# Nanobody designs against a polyketide cyclase/dehydrase and lipid transport protein

Target sequence, possibly one domain of the full protein: MKKISISFELPTVSMPHKIWPYFTDFSLRKLWETDLEEFTITGEMKSGVNGLFKLENMPAMKVVLSTVLINRELTERFDIPDIGALFFSHQIIEYSDNKYAIKAVIELEPTVELSNKVCYDFLKNISNDIIDKAFLLKELVEK

Starting nanobody (VHH): DVQLVESGGGLVQPGGSLRLSCAASESIIEKHAMAWYRQGPGEQRELVAVITVYGLKIYADSVKGRFTISRDNAKNMVYLLMSNLRPEDTAVYYCNRLEGGPWGQGTQVTVSS

Folding the sequences together gives this model.
Amino acid sequence: MKKISISFELPTVSMPHKIWPYFTDFSLRKLWETDLEEFTITGEMKSGVNGLFKLENMPAMKVVLSTVLINRELTERFDIPDIGALFFSHQIIEYSDNKYAIKAVIELEPTVELSNKVCYDFLKNISNDIIDKAFLLKELVEK
Amino acid sequence: DVQLVESGGGLVQPGGSLRLSCAASESIIEKHAMAWYRQGPGEQRELVAVITVYGLKIYADSVKGRFTISRDNAKNMVYLLMSNLRPEDTAVYYCNRLEGGPWGQGTQVTVSS
Repeated sequence: MKKISISFELPTVSMPHKIWPYFTDFSLRKLWETDLEEFTITGEMKSGVNGLFKLENMPAMKVVLSTVLINRELTERFDIPDIGALFFSHQIIEYSDNKYAIKAVIELEPTVELSNKVCYDFLKNISNDIIDKAFLLKELVEK
Repeated sequence: DVQLVESGGGLVQPGGSLRLSCAASESIIEKHAMAWYRQGPGEQRELVAVITVYGLKIYADSVKGRFTISRDNAKNMVYLLMSNLRPEDTAVYYCNRLEGGPWGQGTQVTVSS
């Protein structure tokens, strides 16, 4: 099955070490992911750790932090029954001239046969919310 | 065997609304992505909407903004709220698990002035 992804970048003047806690610290993450009710992990913050993720009006979901690279990337994997693996990657990018960006990558790895158009529509519906949250994050880290 | 029973179809004028229901004989809806399909006269069955276990929704372009899929796991029900109906929406509507089968009888929706 093909993987399908959507990504976008928001330039920022904020430093990676200032941004990073907003991905990993629950109290800071709630400031930009405002519908977040629970984000807990069952061990040390490192690649492969399991956790629980809950948004308003949704069931609690198992999450795996598939990539944890301090000050660079936090990638969250959700296994969606009958659809596939859904990845939300929160990245801090350094340009060659010492400028930074907040990058979001949303990736679907289907476990059933779905048309590319259906997969893209799925990612598109999710991405609107993620884009709105990313703009709020940019404002918070640049204040 | 799990049976899925569609209901709520009928004759409606263009611009009208209908709410379709899908009842399952067992508690399987909460465990699966559920979908509505439709089949118009002489056409192949097409996917209309999907709702995942976690409530994320996918719509065909032809119905986006007019149809809403929902689920009630406690009642073991899936719904399709259809608004601003057009003659092109005329079809037999079927509920199933995504990638599922066999099919039920469906419920007829006819949009005619």

Every structure and outcome here was computed, and none was measured in a laboratory. Residues are numbered sequentially along each chain, without an antibody numbering scheme.

The site was largely hydrophobic, formed by target loop residues M58, P59, P81, V112 and L114, strand residues including M61, F78, I80, I83, L86 and F88, and helix residues V118, F122 and I126. Its polar groups included D82 and E113 in loops and K117, D121 and N125 on the helix. The starting nanobody bound in the model mainly through CDR2, with CDR1 at target D82, CDR3 at V112, and framework salt bridges to K117 and D121.

Each design was built on and compared with the template, meaning the best design so far. All substitutions are in the nanobody.

## 1. T52D

In CDR2, T52 packed against target I80 and I83. With aspartate there, predicted binding was reduced. The complex could not be modelled reliably, but a charge buried between isoleucines would plausibly be costly.

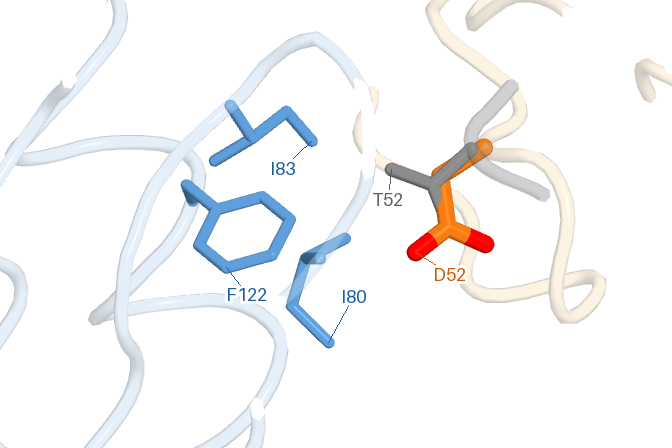
T52D near target I80, I83 and F122, with the old side chain gray, the new one orange and target residues blue. These views use one predicted model apiece and draw its polar contacts as dashes; the description keeps to bonds found in a majority of the models.

## 2. T52Y/Y59R

The same threonine became tyrosine, while CDR2 residue Y59, which only grazed target D121, became arginine. The pair scored far below the template and gave no dependable pose. An aromatic ring may be too large at 52, although the arginine could also have been responsible.

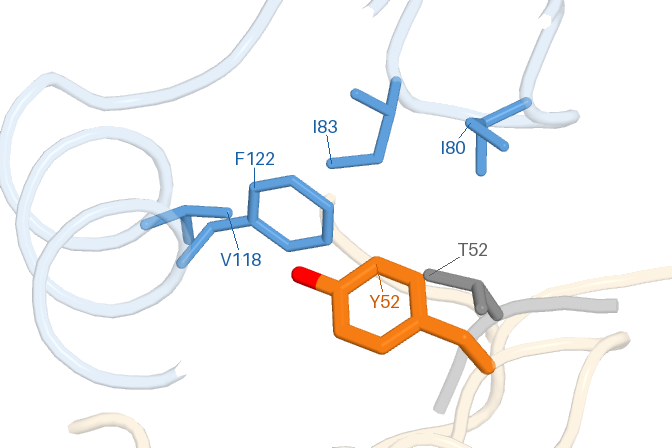
T52Y with target I80, I83, V118 and F122.

## 3. V53F/I58V

Within CDR2, V53 rested on target P81, and I58 on V118 and F122. Enlarging the first and shortening the second was predicted to weaken binding greatly. The binding mode was uncertain, so crowding at P81 and lost helix packing remained only possibilities.

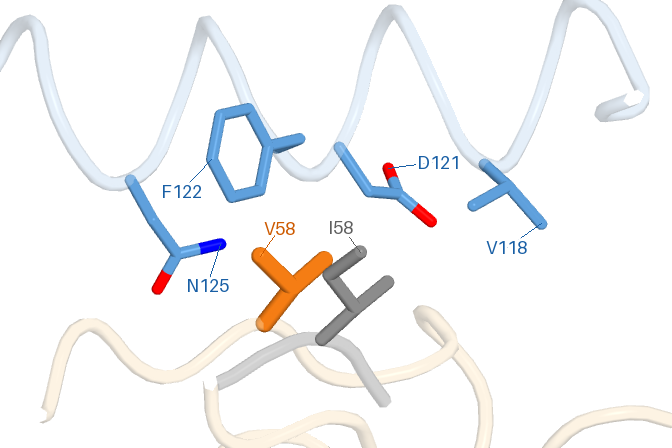
I58V with target V118, D121, F122 and N125.

## 4. Y54H/L56Y

Y54 lay across target P59, M61, I80 and P81, and its CDR2 neighbor L56 touched F122. This design was predicted to bind much worse, with no trustworthy placement. Histidine offers less nonpolar surface than tyrosine, and a tyrosine at 56 needs more room than leucine, so either could have hurt.

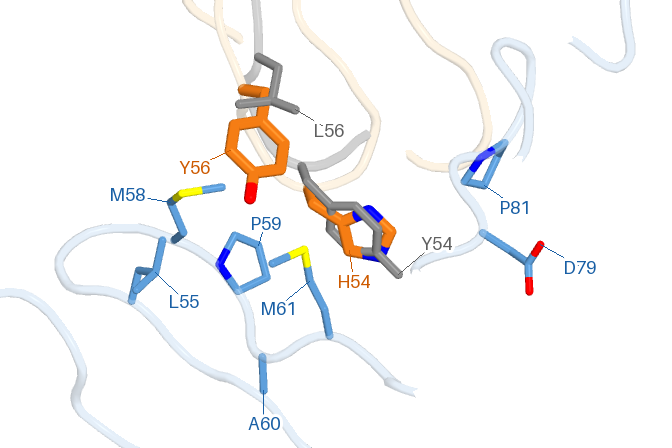
Y54H/L56Y with target L55, M58, P59, M61 and P81 among the residues drawn.

## 5. A33N/Y54W

A33 in CDR1 packed on target D82 and hydrogen-bonded to it through its backbone, while Y54 covered the patch around P59 and I80. Predicted binding was sharply reduced, and the pose was unresolved. Both replacements were larger, which may have exceeded the available space.

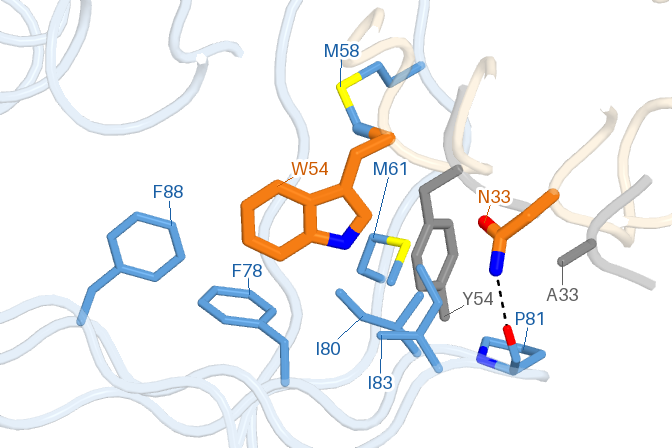
A33N/Y54W with nearby target residues including M58, M61, F78, I80 and P81.

## 6. T52N/I58H

Asparagine and histidine replaced the residues touching target I80 and I83 and target V118 and F122, respectively. The design scored far below the template, without a credible pose. Greater polarity against these hydrophobic surfaces was a likely cause, though neither substitution could be singled out.

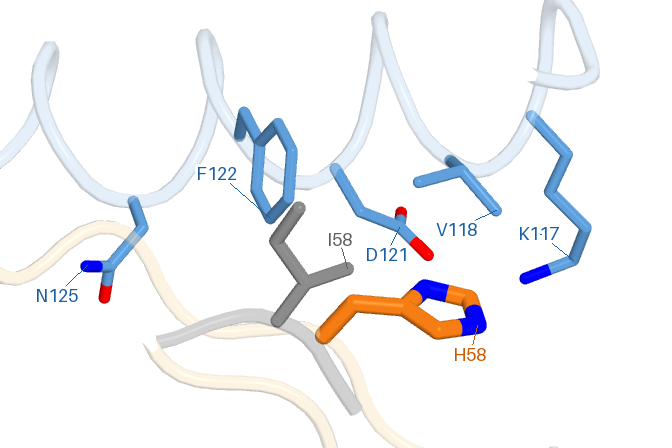
I58H with target K117, V118, D121, F122 and N125.

## 7. A33L/Y54V

Here the alanine beside target D82 grew, and the tyrosine over P59, M61, I80 and P81 shrank. The combination was predicted to impair binding severely, and its orientation was unclear. Leucine might have disturbed the backbone bond to D82, or valine might have left the patch uncovered.

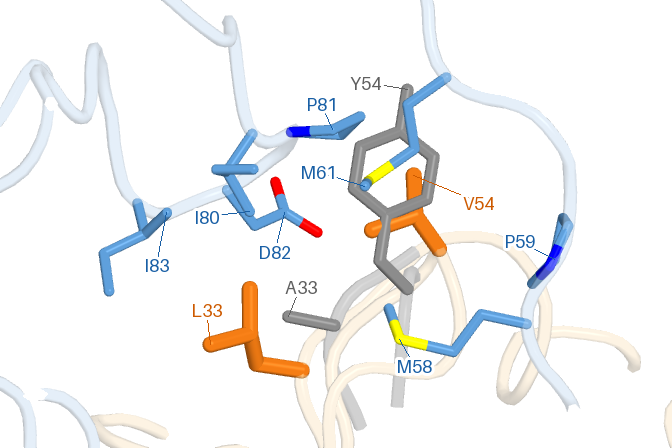
A33L/Y54V with target residues including P59, M61, I80, P81 and D82.

## 8. I58Y/E99N

I58 contacted target V118 and F122, and E99 in CDR3 contacted V112. Predicted binding was improved, and this design became the template.

Y58 kept the helix contacts and extended to target D121, while N99 only brushed V112 and E113. Binder V50 gained packing on F122 and L56 on I126, although K64 came near the like-charged K117. Broader helix coverage may have helped, as may removing a negative charge near E113.

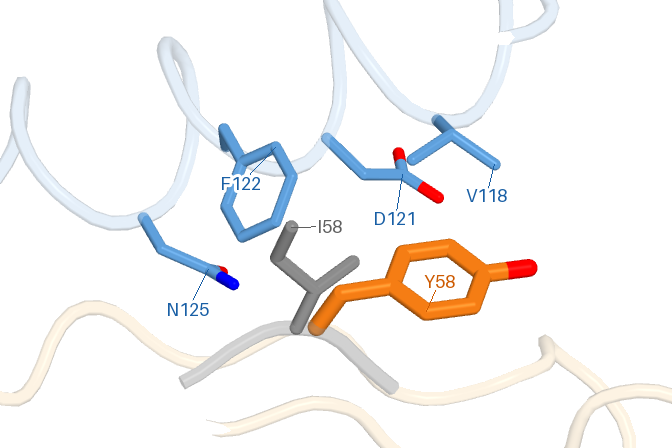
I58Y with target V118, D121, F122 and N125.

## 9. T52S/K57E

In the new template, T52 touched target I80, I83 and F122, and K57 in CDR2 made a backbone hydrogen bond to N125. The pair scored above the template, and both substitutions were carried forward.

S52 touched only I83, while E57 kept the backbone bond, which does not require a particular side chain. The contacts did not explain the gain, though a smaller residue at 52 may have eased the loop's fit.

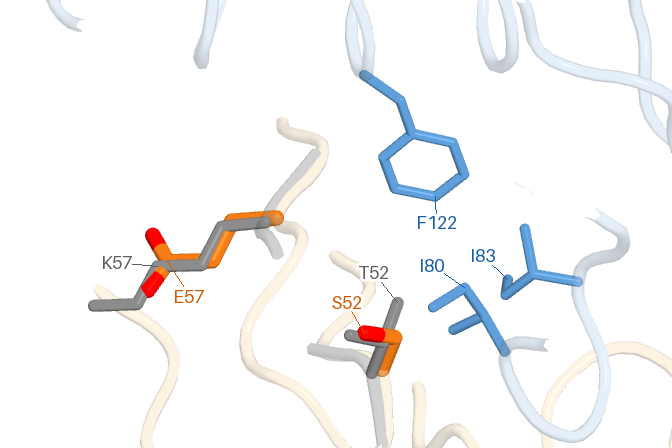
T52S/K57E, shown with target I80, I83 and F122.

## 10. G55L

G55 in CDR2 made only marginal contact with target M58. Leucine was predicted to strengthen binding greatly and entered the template.

The new side chain packed on target M58 and F88. Binder Y54 gained F78 and left P81, and A33 lost its packing on D82. The leucine probably filled hydrophobic space that glycine had left empty.

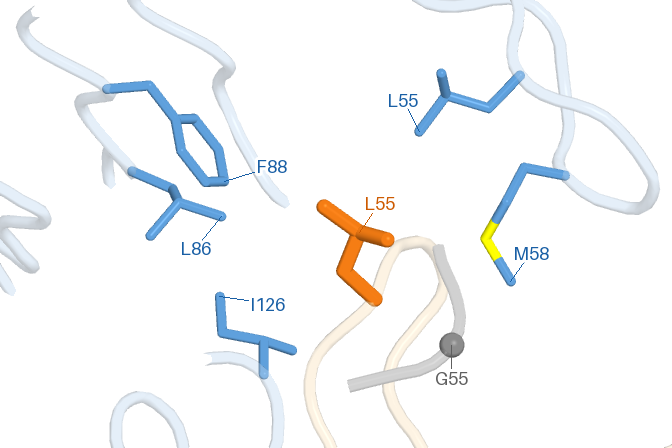
G55L with target L55, M58, L86, F88 and I126.

## 11. Y59T/L98I

Y59 still only skimmed target D121, and L98 in CDR3 packed on L114. The design was predicted to bind better and became the next template.

T59 remained peripheral, whereas I98 kept L114 and added target D82. Binder K64 also lost an unfavorable proximity to target K124. Better CDR3 packing or less repulsion could account for the gain, but the substitutions were not tested separately.

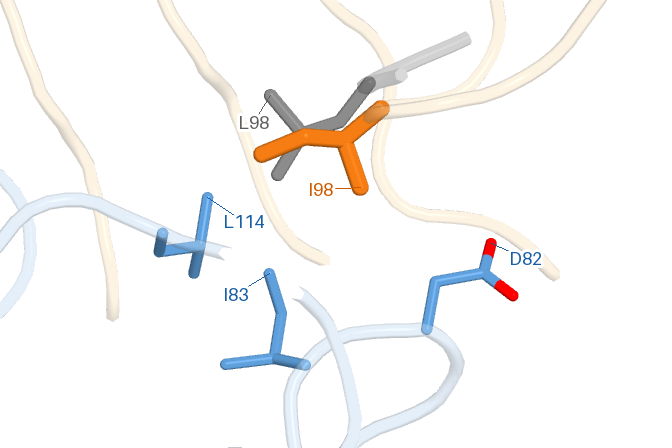
L98I with target D82, I83 and L114.

## 12. H32V

H32 in CDR1 both hydrogen-bonded to and packed on target D82. With valine, predicted binding was essentially unchanged, and the template was retained.

V32 scarcely reached D82, and binder I98 lost its contact there, but R97 gained packing on D82 and S52 on I83. The histidine's bond thus appeared dispensable, perhaps because other contacts compensated.

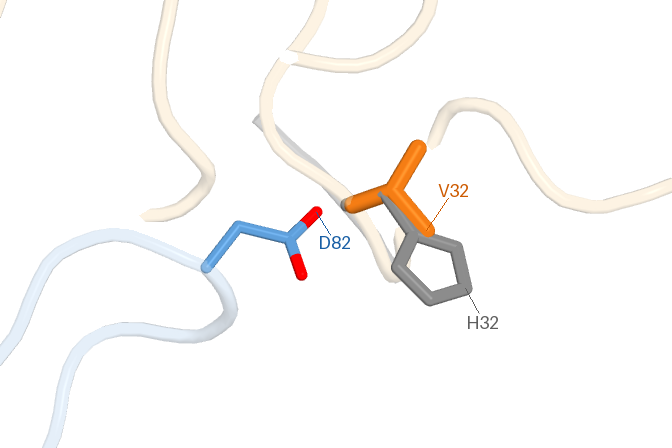
H32V beside target D82.

## 13. Y58F

Y58 lay against target V118, D121 and F122. Removing its hydroxyl was predicted to weaken binding greatly.

The pose shifted, with F58 leaving D121 and reaching target I83 and L114. Binder V50 lost F122, Y54 lost M58 and H32 lost packing on D82, despite new contacts at P59 and P81. The hydroxyl may have held the ring toward the polar edge of the helix, though no specific hydrogen bond was identified.

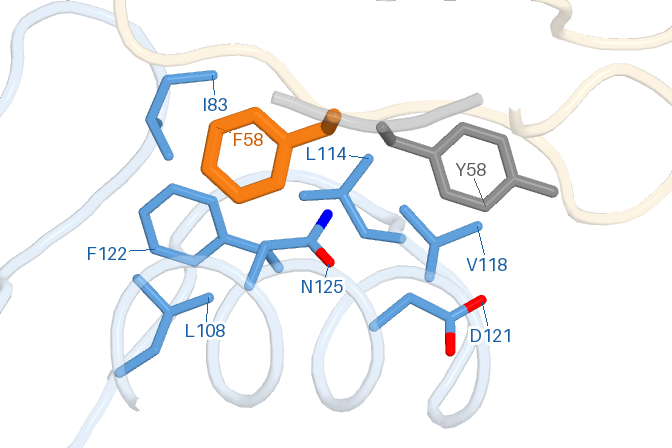
Y58F with target residues including I83, L114, V118, D121 and F122.

## 14. E57I/Y58G

E57 bonded through its backbone to target N125, next to Y58 on V118, D121 and F122. This design scored far below the template.

I57 preserved the bond, but G58 had almost no contact with the helix. Binder Y54 also lost target F78, and L55 lost M58. Loss of the ring was the likelier cause, although a contribution from isoleucine could not be excluded.

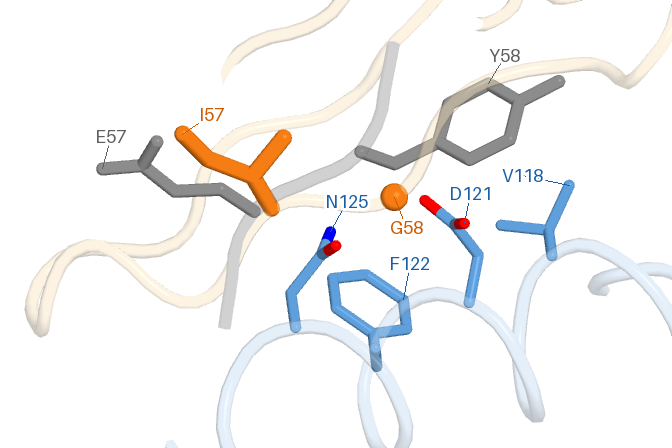
E57I/Y58G with target V118, D121, F122 and N125.

## 15. H32D

Aspartate replaced the histidine that bonded to and packed on target D82. The substitution was predicted to impair binding.

D32 placed a negative charge beside D82. Binder R97 lost its salt bridge to that residue, and N99 lost a hydrogen bond to the E113 backbone. Since valine had been tolerated, repulsion seemed a better explanation than loss of histidine.

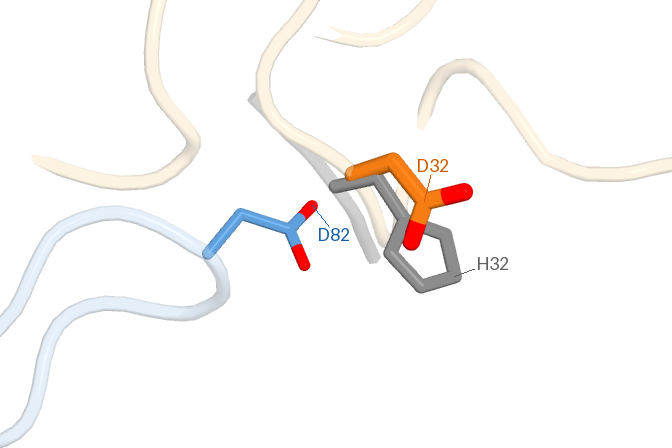
H32D beside target D82.

## 16. Y58F/N99E

Y58 spanned target V118, D121 and F122, while N99 hydrogen-bonded to the E113 backbone. Predicted binding was strongly reduced.

The pose shifted again, F58 reached target I83 and L114, and E99 sat against the like-charged D82, which lost its bond to binder H32. Y58F alone had already caused a large predicted loss, so any added cost of glutamate was uncertain.

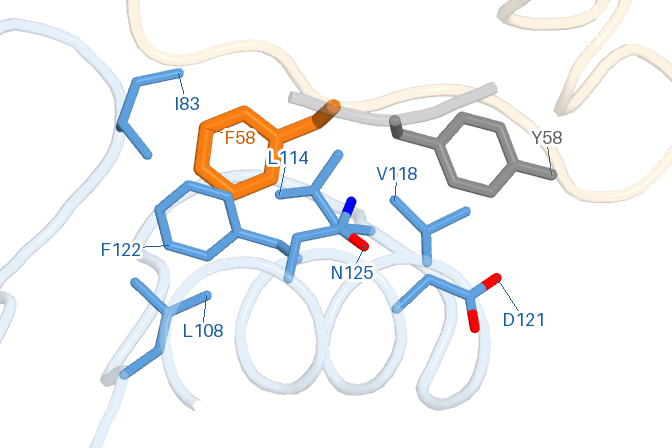
Y58F with target residues including I83, L108, L114, V118 and F122.

## 17. L56F

L56 packed on target L86 and F122. The phenylalanine design was predicted to bind worse.

F56 kept F122 but exchanged L86 for I80, I83, L108 and L114. Binder Y54 gained contacts with target D79 but lost F78, while L55 lost F88 and V50 lost F122. The larger ring apparently found its own packing at its neighbors' expense.

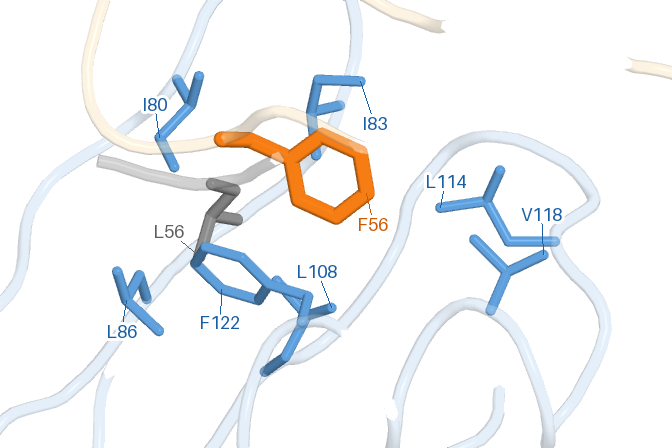
L56F with target residues including I80, I83, L86, L108, L114 and F122.

## 18. L55E

Binder L55 packed on target M58 and F88. With glutamate in its place, the design scored below the template.

E55 retained M58 but lost F88. In CDR3, I98 traded target D82 and L114 for V112, and N99 lost its bond to E113. A carboxylate was probably a poor match for the nonpolar space that leucine had filled.

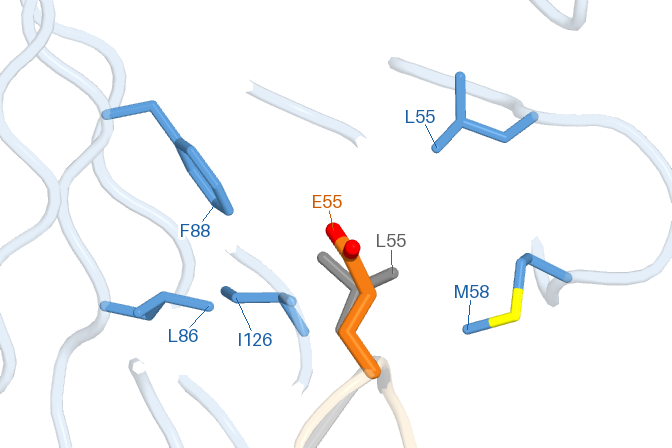
L55E with target L55, M58, L86, F88 and I126.

## The best design and what the target favors

Design 11 was the best overall, carrying T52S/G55L/K57E/I58Y/Y59T/L98I/E99N. It was predicted to bind far better than the starting nanobody, with a confidently modelled interface.

Final sequence: DVQLVESGGGLVQPGGSLRLSCAASESIIEKHAMAWYRQGPGEQRELVAVISVYLLEYTADSVKGRFTISRDNAKNMVYLLMSNLRPEDTAVYYCNRINGGPWGQGTQVTVSS

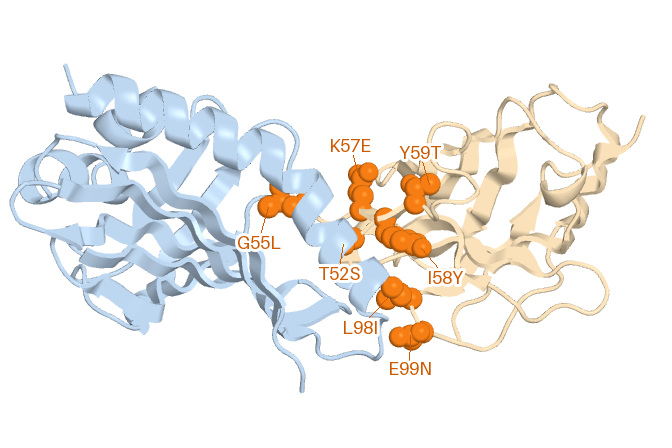
The final complex, with the target pale blue, the binder pale orange and side chains that differ from the start as orange spheres.

The predictions favored a closely fitted hydrophobic CDR2. The clearest preferences were leucine at binder position 55, against target M58 and F88, and tyrosine at 58, across V118, D121 and F122. Leucine suited 56 better than phenylalanine. Y54 covered target M58, P59, M61, F78 and I80, and every design replacing it fared poorly, although each carried a second substitution. Position 52 appeared to need a small, uncharged side chain, and 57 contacted target N125 through its backbone.

Around target D82, the favored arrangement included the backbone bond from binder A33, a salt bridge from R97 and no acid at 32, where histidine and valine performed alike. I98 packed on target D82 and L114, and N99 bonded to the E113 backbone. Framework residues D61 and K64 formed salt bridges with target K117 and D121, but were never varied.

The predictions argued against acidic side chains at binder positions 32, 52 and 55, extra bulk at 56, and loss of the tyrosine hydroxyl at 58. Added hydrophobic contact was favored where it filled vacant space, but not where it displaced the packing of neighboring residues.